User: The target is a SnoaL-like domain-containing protein from Alphaproteobacteria, and the design is a 65-residue minibinder.

Target sequence: MARRNPGDRRKDAPVNSAVRPRGVTVQLLEDIGAAFNRHDIDAIIGFFAEDGEFDNARGPEIFGRRHTGKAELRAFFGELMAALPDIQWHAIDNRVDGDKGYSQWHRQATLPDGTVQDWLGLDIFTFKDGLIAKKDTYFKIVE

Starting design: SYRERELAKFFKIAQIRLKRLTESPEFKKYSPDEKKVSLKVFFNNMEDTLAELKRRLAAEEKRRQ

The two are predicted to dock like this:
């Protein structure tokens, strides 16, 4: 039975990862951070695998709150940026080790009541086929 | 009380943000299922924010004792 060659699969619209067929590098982490800082929701979602996970630093579970799949991710990041339209992540360091990425930053935003939020944070990324399978976020909360 | 005022501010802001979400062009273009996901995520975020606020208010009250 003839199996379709990769070319048949490639005739379908390429996923965002096909535009960036590369391994996990510091440049990839920088590109992800830049997309977040532009508030470019489409670019952000394009870095994720179709079933990619985001664990927010706060939530009801030990892992915070998990969002799975592009629809939930789009909803979360879109609302975050609508709520905090000046939010920025200023890079401190980016490191890679195999399929893992580590992004340290401080997040700055002005809350609706005028309070300035400035938190140190860390993302631990797990990549699969050059796409984010998991973005695991941690904060140091200033109280 | 300070606690009551802070909670009232939270809910007022939450109402404003919900209105902006549901009136946004992006939300209006969502399918019914996408709207359900968007609202679920919104209310989960509000729930998590409220829990954090309550913990902070409780900690502040304890420090005054």
């Amino acid at each position: 039975m003839a199996r379709r060659n990769p070319g048949d699969r490639r005739k379908d619209a390429p996923v965002n990862s096909a535009v960036r067929p590369r391994g996990v590098t510091v440049q990839l982490l920088e590109d992800i951070g830049a997309a977040f800082n532009r508030h470019d929701i489409d670019a952000i979602i394009g870095f994720f695998a179709e079933d990619g996970e985001f664990d927010n630093a706060r939530g009801p579970e030990i892992f915070g709150r998990r969002h799975t799949g592009k629809a939930e991710l789009r909803a979360f990041f879109g609302e975050l940026m609508a709520a905090l339209p000046d939010i920025q992540w200023h890079a401190i360091d980016n490191r890679v080790d195999g399929d893992k990425g580590y992004s340290q930053w401080h997040r700055q935003a002005t809350l609706p009541d005028g309070t300035v939020q400035d938190w140190l944070g860390l993302d631990i990324f797990t990549f699969k086929d050059g796409l984010i399978a998991k973005k695991d976020t941690y904060f140091k909360i200033v109280e | 009380s300070y606690r009551e005022r802070e909670l009232a501010k939270f809910f007022k802001i939450a109402q404003i943000r919900l209105k902006r979400l549901t009136e946004s062009p992006e939300f209006k273009k969502y399918s019914p299922d996408e709207k359900k996901v968007s609202l679920k995520v919104f209310f989960n975020n509000m729930e998590d924010t409220l829990a954090e606020l309550k913990r902070r208010l409780a900690a502040e009250e304890k420090r005054r004792q």

How does the binder sit?

Expert: Its third helix supplies most contacts. The binder's V41 nestles against target H67, E72, A75 and F76, while K40 forms a salt bridge with target E72, and E47 and D48 with target R65. On the first helix, I13 touches target P112 and R17 pairs with target E79. All structures and outcomes here are computed predictions, not assay measurements.

User: Taking the best design so far as the template, what do the binder swaps K40S and N44Y do?

Expert: This candidate ranks far worse. Serine gives up the salt bridge to target E72, and although tyrosine still meets target R65, the binder shifts. Either swap could be responsible.

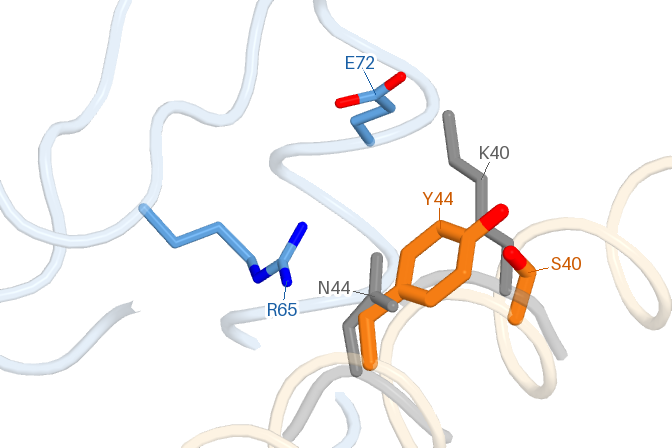
N44Y and K40S near target R65 and E72, with old side chains gray, new ones orange and target residues blue. Each close-up shows one of several predicted models, with close polar atoms joined by dashes; the text goes by what most predictions agree on, which may be fewer bonds.

User: What about N44Q with T49F?

Expert: They are predicted to impair binding. Glutamine keeps the contact with target R65, and phenylalanine adds one with target R58, so the contacts leave the decline unexplained.

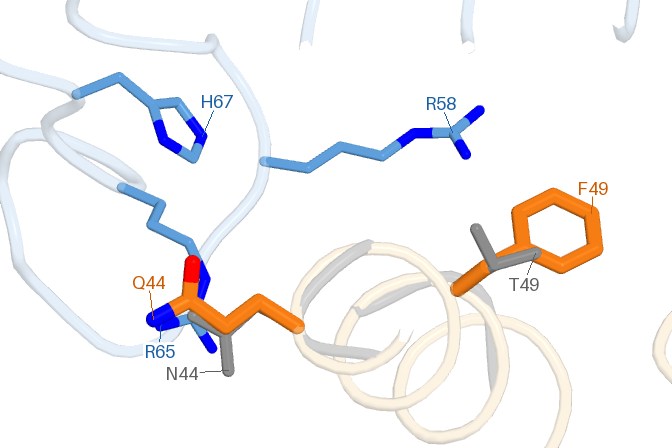
N44Q and T49F beside target R58, R65 and H67.

User: And V37Y with T49W?

Expert: The pair ranks far worse. The binder adopts a different pose: position 37 leaves target A71 and E72 to hydrogen-bond with target E30 and N94, and tryptophan lies against target R38. The original arrangement may lack room for one or both rings.

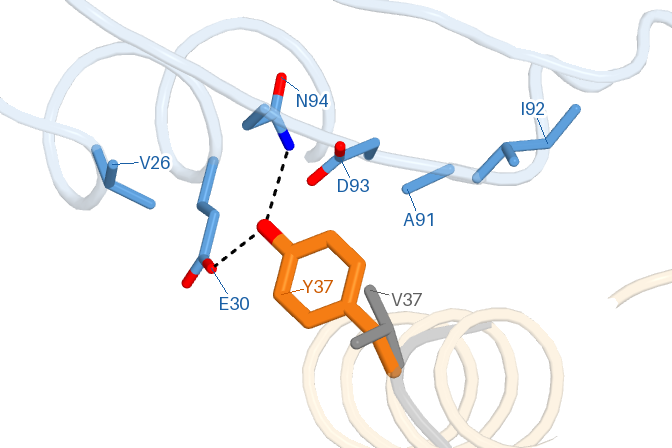
V37Y near target E30, I92, D93 and N94, with the old binder superposed on the new pose.

User: How do S38Y and D48E fare?

Expert: They are predicted to impair binding greatly. Tyrosine reaches target R74 and A75. The longer acid keeps its salt bridge to target R65 and hydrogen-bonds to target N56, but no longer packs against target G59 or R65. Binder V41 also loses target H67 and E72, suggesting that the added bulk unseats the helix.

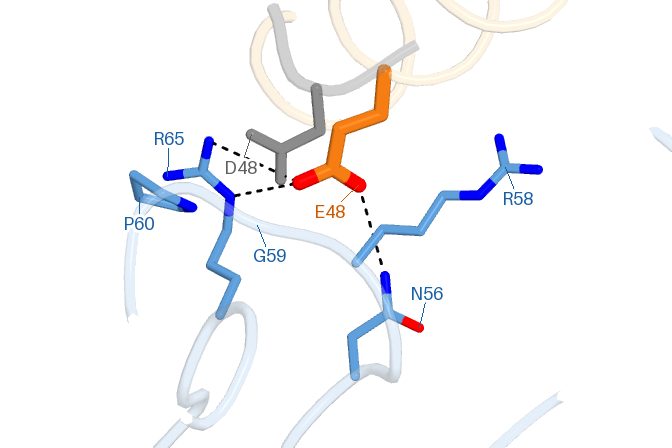
D48E among target N56, R58, G59, P60 and R65.

User: What happens with S38L and F42H?

Expert: The candidate ranks worse. Leucine sits more fully against target A75, and histidine adds a hydrogen bond to target E79. However, binder I13 leaves target P112, which may outweigh those gains.

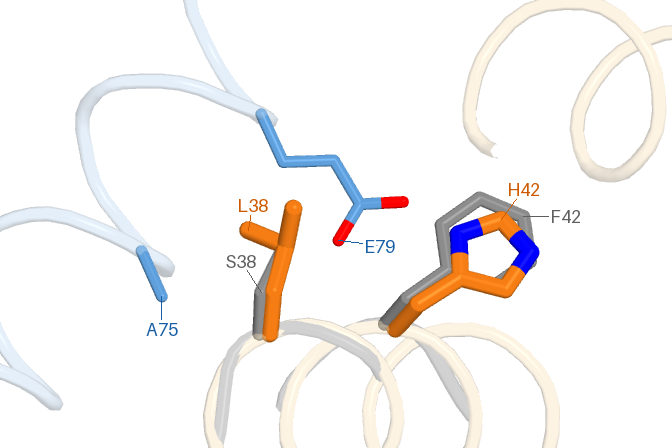
F42H and S38L beside target A75 and E79.

User: And K40Y with F42K?

Expert: These rank far worse. The old side chains meet target E72 and E79, but the candidate has no reliable pose, so its contacts cannot supply a reason.

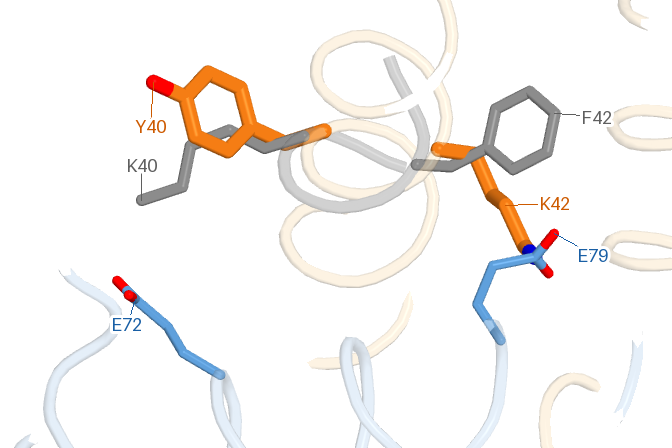
K40Y and F42K near target E72 and E79, with the candidate superposed on the template's pose.

User: What do K40N and V41S do?

Expert: A large impairment of binding is predicted. Asparagine loses the pairing with target E72, and serine retains only target A75 from valine's pocket. A small polar group probably fills that space poorly, though both swaps may contribute.

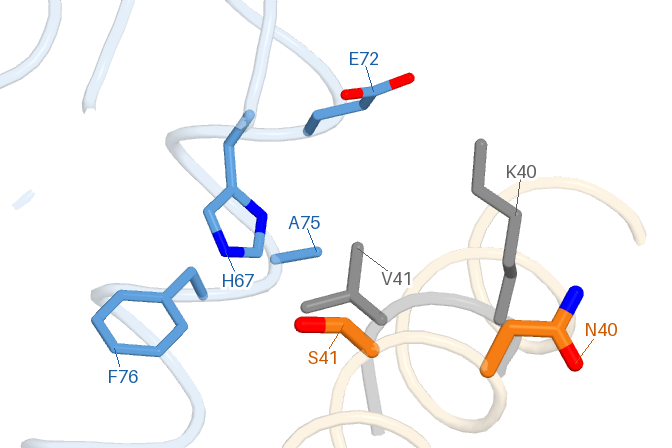
V41S and K40N with target H67, E72, A75 and F76.

User: How about A14K with K62A?

Expert: This candidate ranks better and becomes the template. Neither position holds a steady target contact before or after. Elsewhere, binder N45 gains a hydrogen bond to target R58, while binder E47 loses its salt bridge to target R65. Any benefit seems indirect.

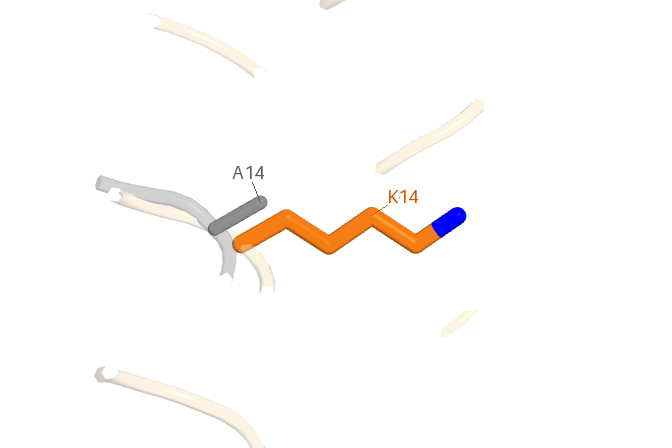
A14K, with no target residue near enough to be drawn.

User: What about Y30L and V41A?

Expert: They rank far worse than the new template. The binder's loop loses its faint touch on target R74, and alanine reaches only target A75. Binder K40 also parts from target E72. An underfilled pocket is again a plausible cause.

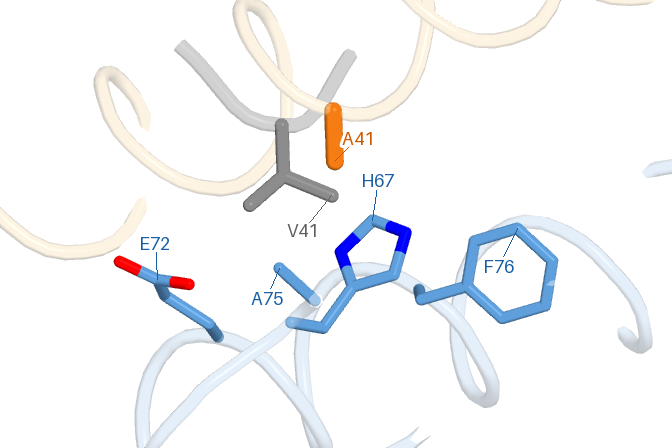
V41A facing target H67, E72, A75 and F76.

User: And V41A with N44Q?

Expert: That pairing is predicted to impair binding severely. Glutamine stays against target R65, but alanine only grazes target A75. New contacts from the first helix to target A83, P112 and D113 apparently cannot compensate.

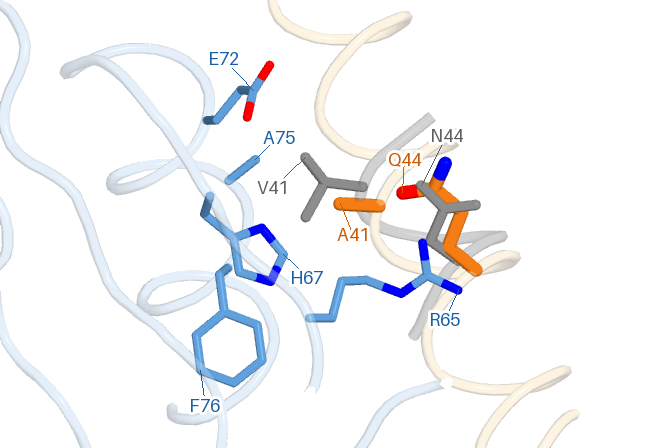
V41A and N44Q with target R65, H67, E72, A75 and F76.

User: What do K9R and N44A do?

Expert: They are predicted to improve binding, and both join the template. Where lysine had no steady partner, arginine forms a salt bridge with target D113 and a hydrogen bond with target T115, which suits its broad, charged tip. Alanine still touches target R65. Binder I13, I16 and R20 gain contacts with target D113, P112 and the A83 backbone, respectively, while binder K40 releases target E72. Firmer anchoring of the first helix may explain the gain, but neither swap is tested alone.

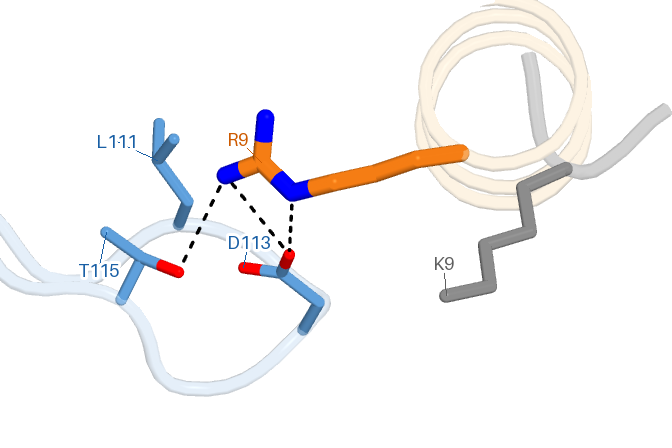
K9R beside target L111, D113 and T115.

User: How do Y30L and T49K fare?

Expert: The ranking is essentially unchanged, so the template stays. Leucine makes less contact with target R74, and lysine lies against target R58 despite their like charges. Binder K29 gains a salt bridge to target D42 but also nears the positive target R74, so gains and costs may cancel.

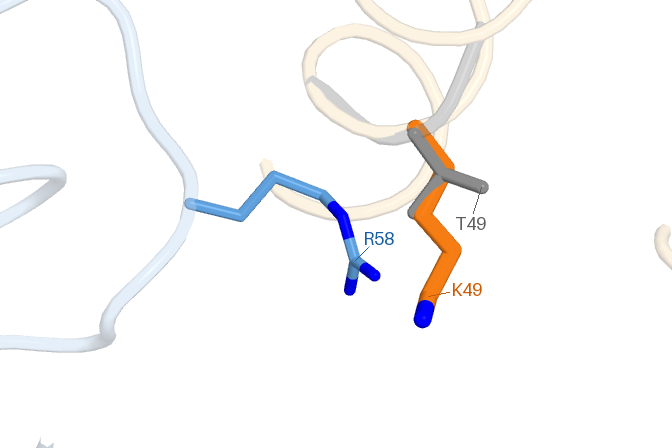
T49K beside target R58.

User: And S38T with D48G?

Expert: The candidate ranks far worse. Threonine rests against target A75, but glycine gives up aspartate's salt bridge to target R65 and its packing on target R58 and G59. Removing an acid from between arginines is probably costly, and glycine may also loosen the helix.

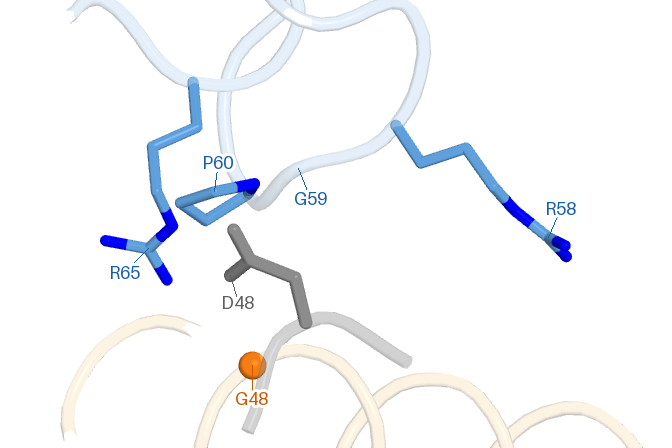
D48G near target R58, G59, P60 and R65.

User: What about Y30L with T49F?

Expert: Binding is predicted to be greatly impaired. Both positions lose their target contacts, with R74 and R58, and binder R9 lets go of target D113 and T115. Since Y30L is tolerated alongside T49K, phenylalanine looks like the problem, at least in this combination.

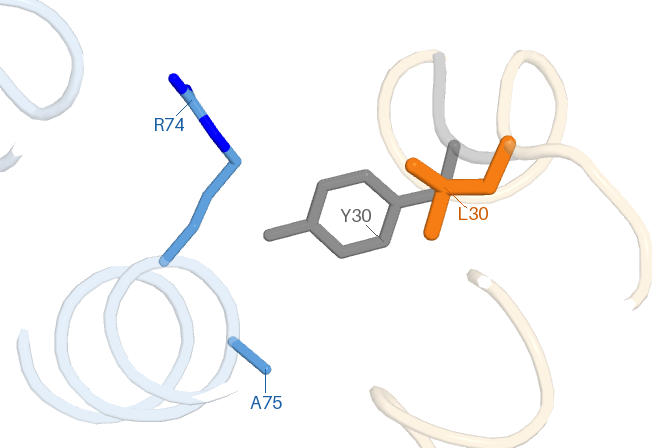
Y30L near target R74 and A75.

User: What happens with I13M and L21K?

Expert: They rank far worse. Lysine adds a salt bridge to target E79, which leucine only leans on, but methionine loses isoleucine's hold on target P112 and D113. The pose moves and binder I16 also leaves target P112, suggesting that the new charge pair cannot replace this packing.

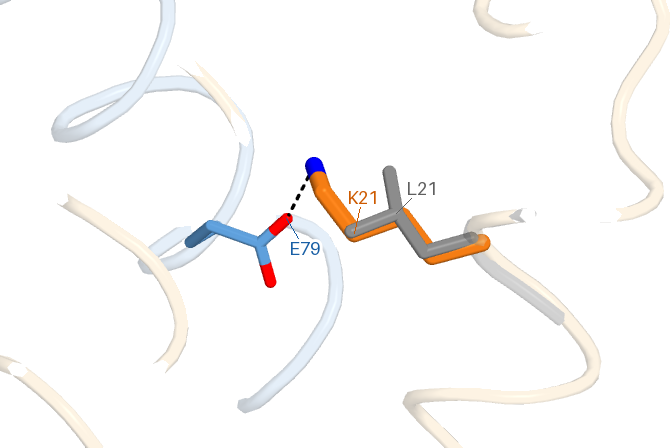
L21K beside target E79, with the old binder superposed on the new pose.

User: And A44N with R56K?

Expert: The candidate ranks about level and is not carried forward. Asparagine touches target R65 as alanine does. Lysine drops both a contact with target E143 and an unfavorable approach to target R58, which may balance out.

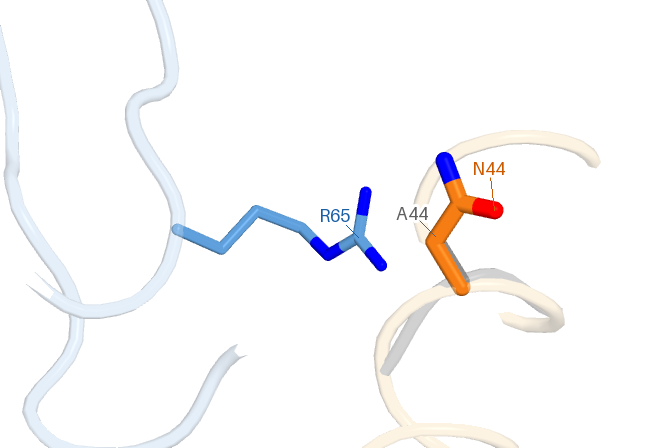
A44N beside target R65.

User: How about R9T with A44S?

Expert: These are predicted to impair binding. Serine maintains the contact with target R65, but short, uncharged threonine loses the bonds to target D113 and T115, making position 9 the likelier cause.

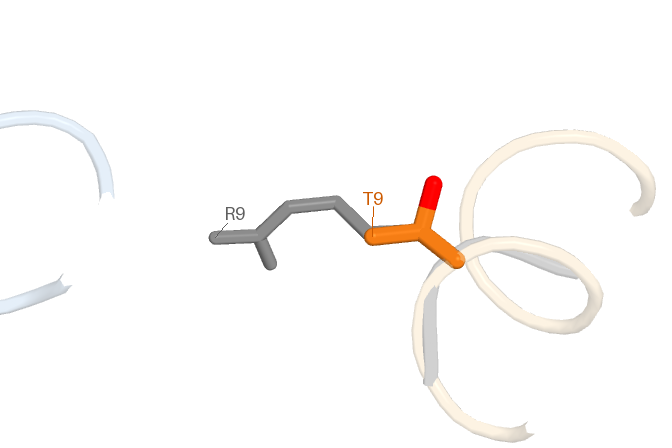
R9T, with the old binder superposed on the new pose and no target residue near enough to be drawn.

User: What do R20K and A44I do?

Expert: They rank far worse. Arginine packs against target A82, A83 and P112 and hydrogen-bonds to the A83 backbone, whereas lysine merely brushes A82. Isoleucine still meets target R65, but binder D48 loses its packing against target R58 and R65, perhaps through crowding. Either change could matter.

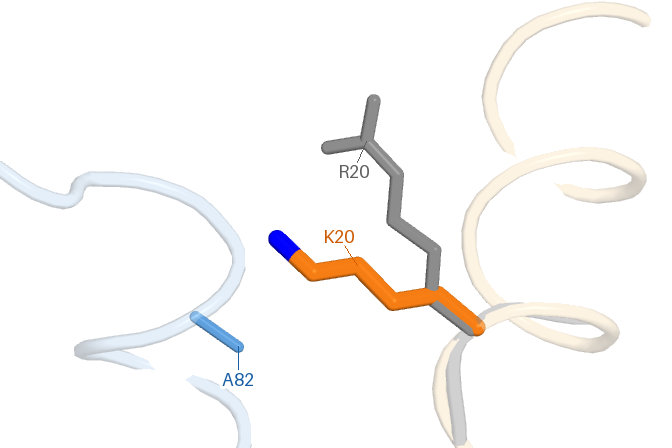
R20K near target A82, with the old binder superposed on the new pose.

User: Which design comes out best overall?

Expert: The template carrying K9R, A14K, N44A and K62A. It ranks far better than the start, and its interface is predicted with confidence.

Final design: SYRERELARFFKIKQIRLKRLTESPEFKKYSPDEKKVSLKVFFANMEDTLAELKRRLAAEEARRQ

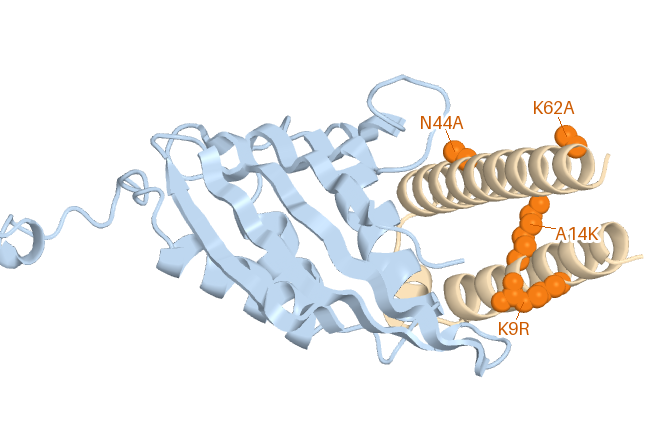
The final complex, with the target pale blue, the binder pale orange and side chains that differ from the start as orange spheres.

User: So what does this target want from a binder?

Expert: The predictions favor contact through two helices, though paired swaps make each position's role an inference. On the binder's third helix, they favor a nonpolar valine at 41 against target H67, E72, A75 and F76, a short acid at 48 beside target R58 and R65, and a modest side chain, alanine or asparagine, at 44. Binder V37 and F42 supply packing against target E72 and E79.

On the first helix, they favor arginine at 9 for target D113 and T115, isoleucines at 13 and 16 against target P112, and arginine at 20 for the target A83 backbone, with binder R17 pairing with target E79.

They disfavor shrinking binder positions 41 or 48, enlarging 44 beyond asparagine, placing large rings at 37, 38 or 49, and gaining an isolated polar contact at the expense of existing packing.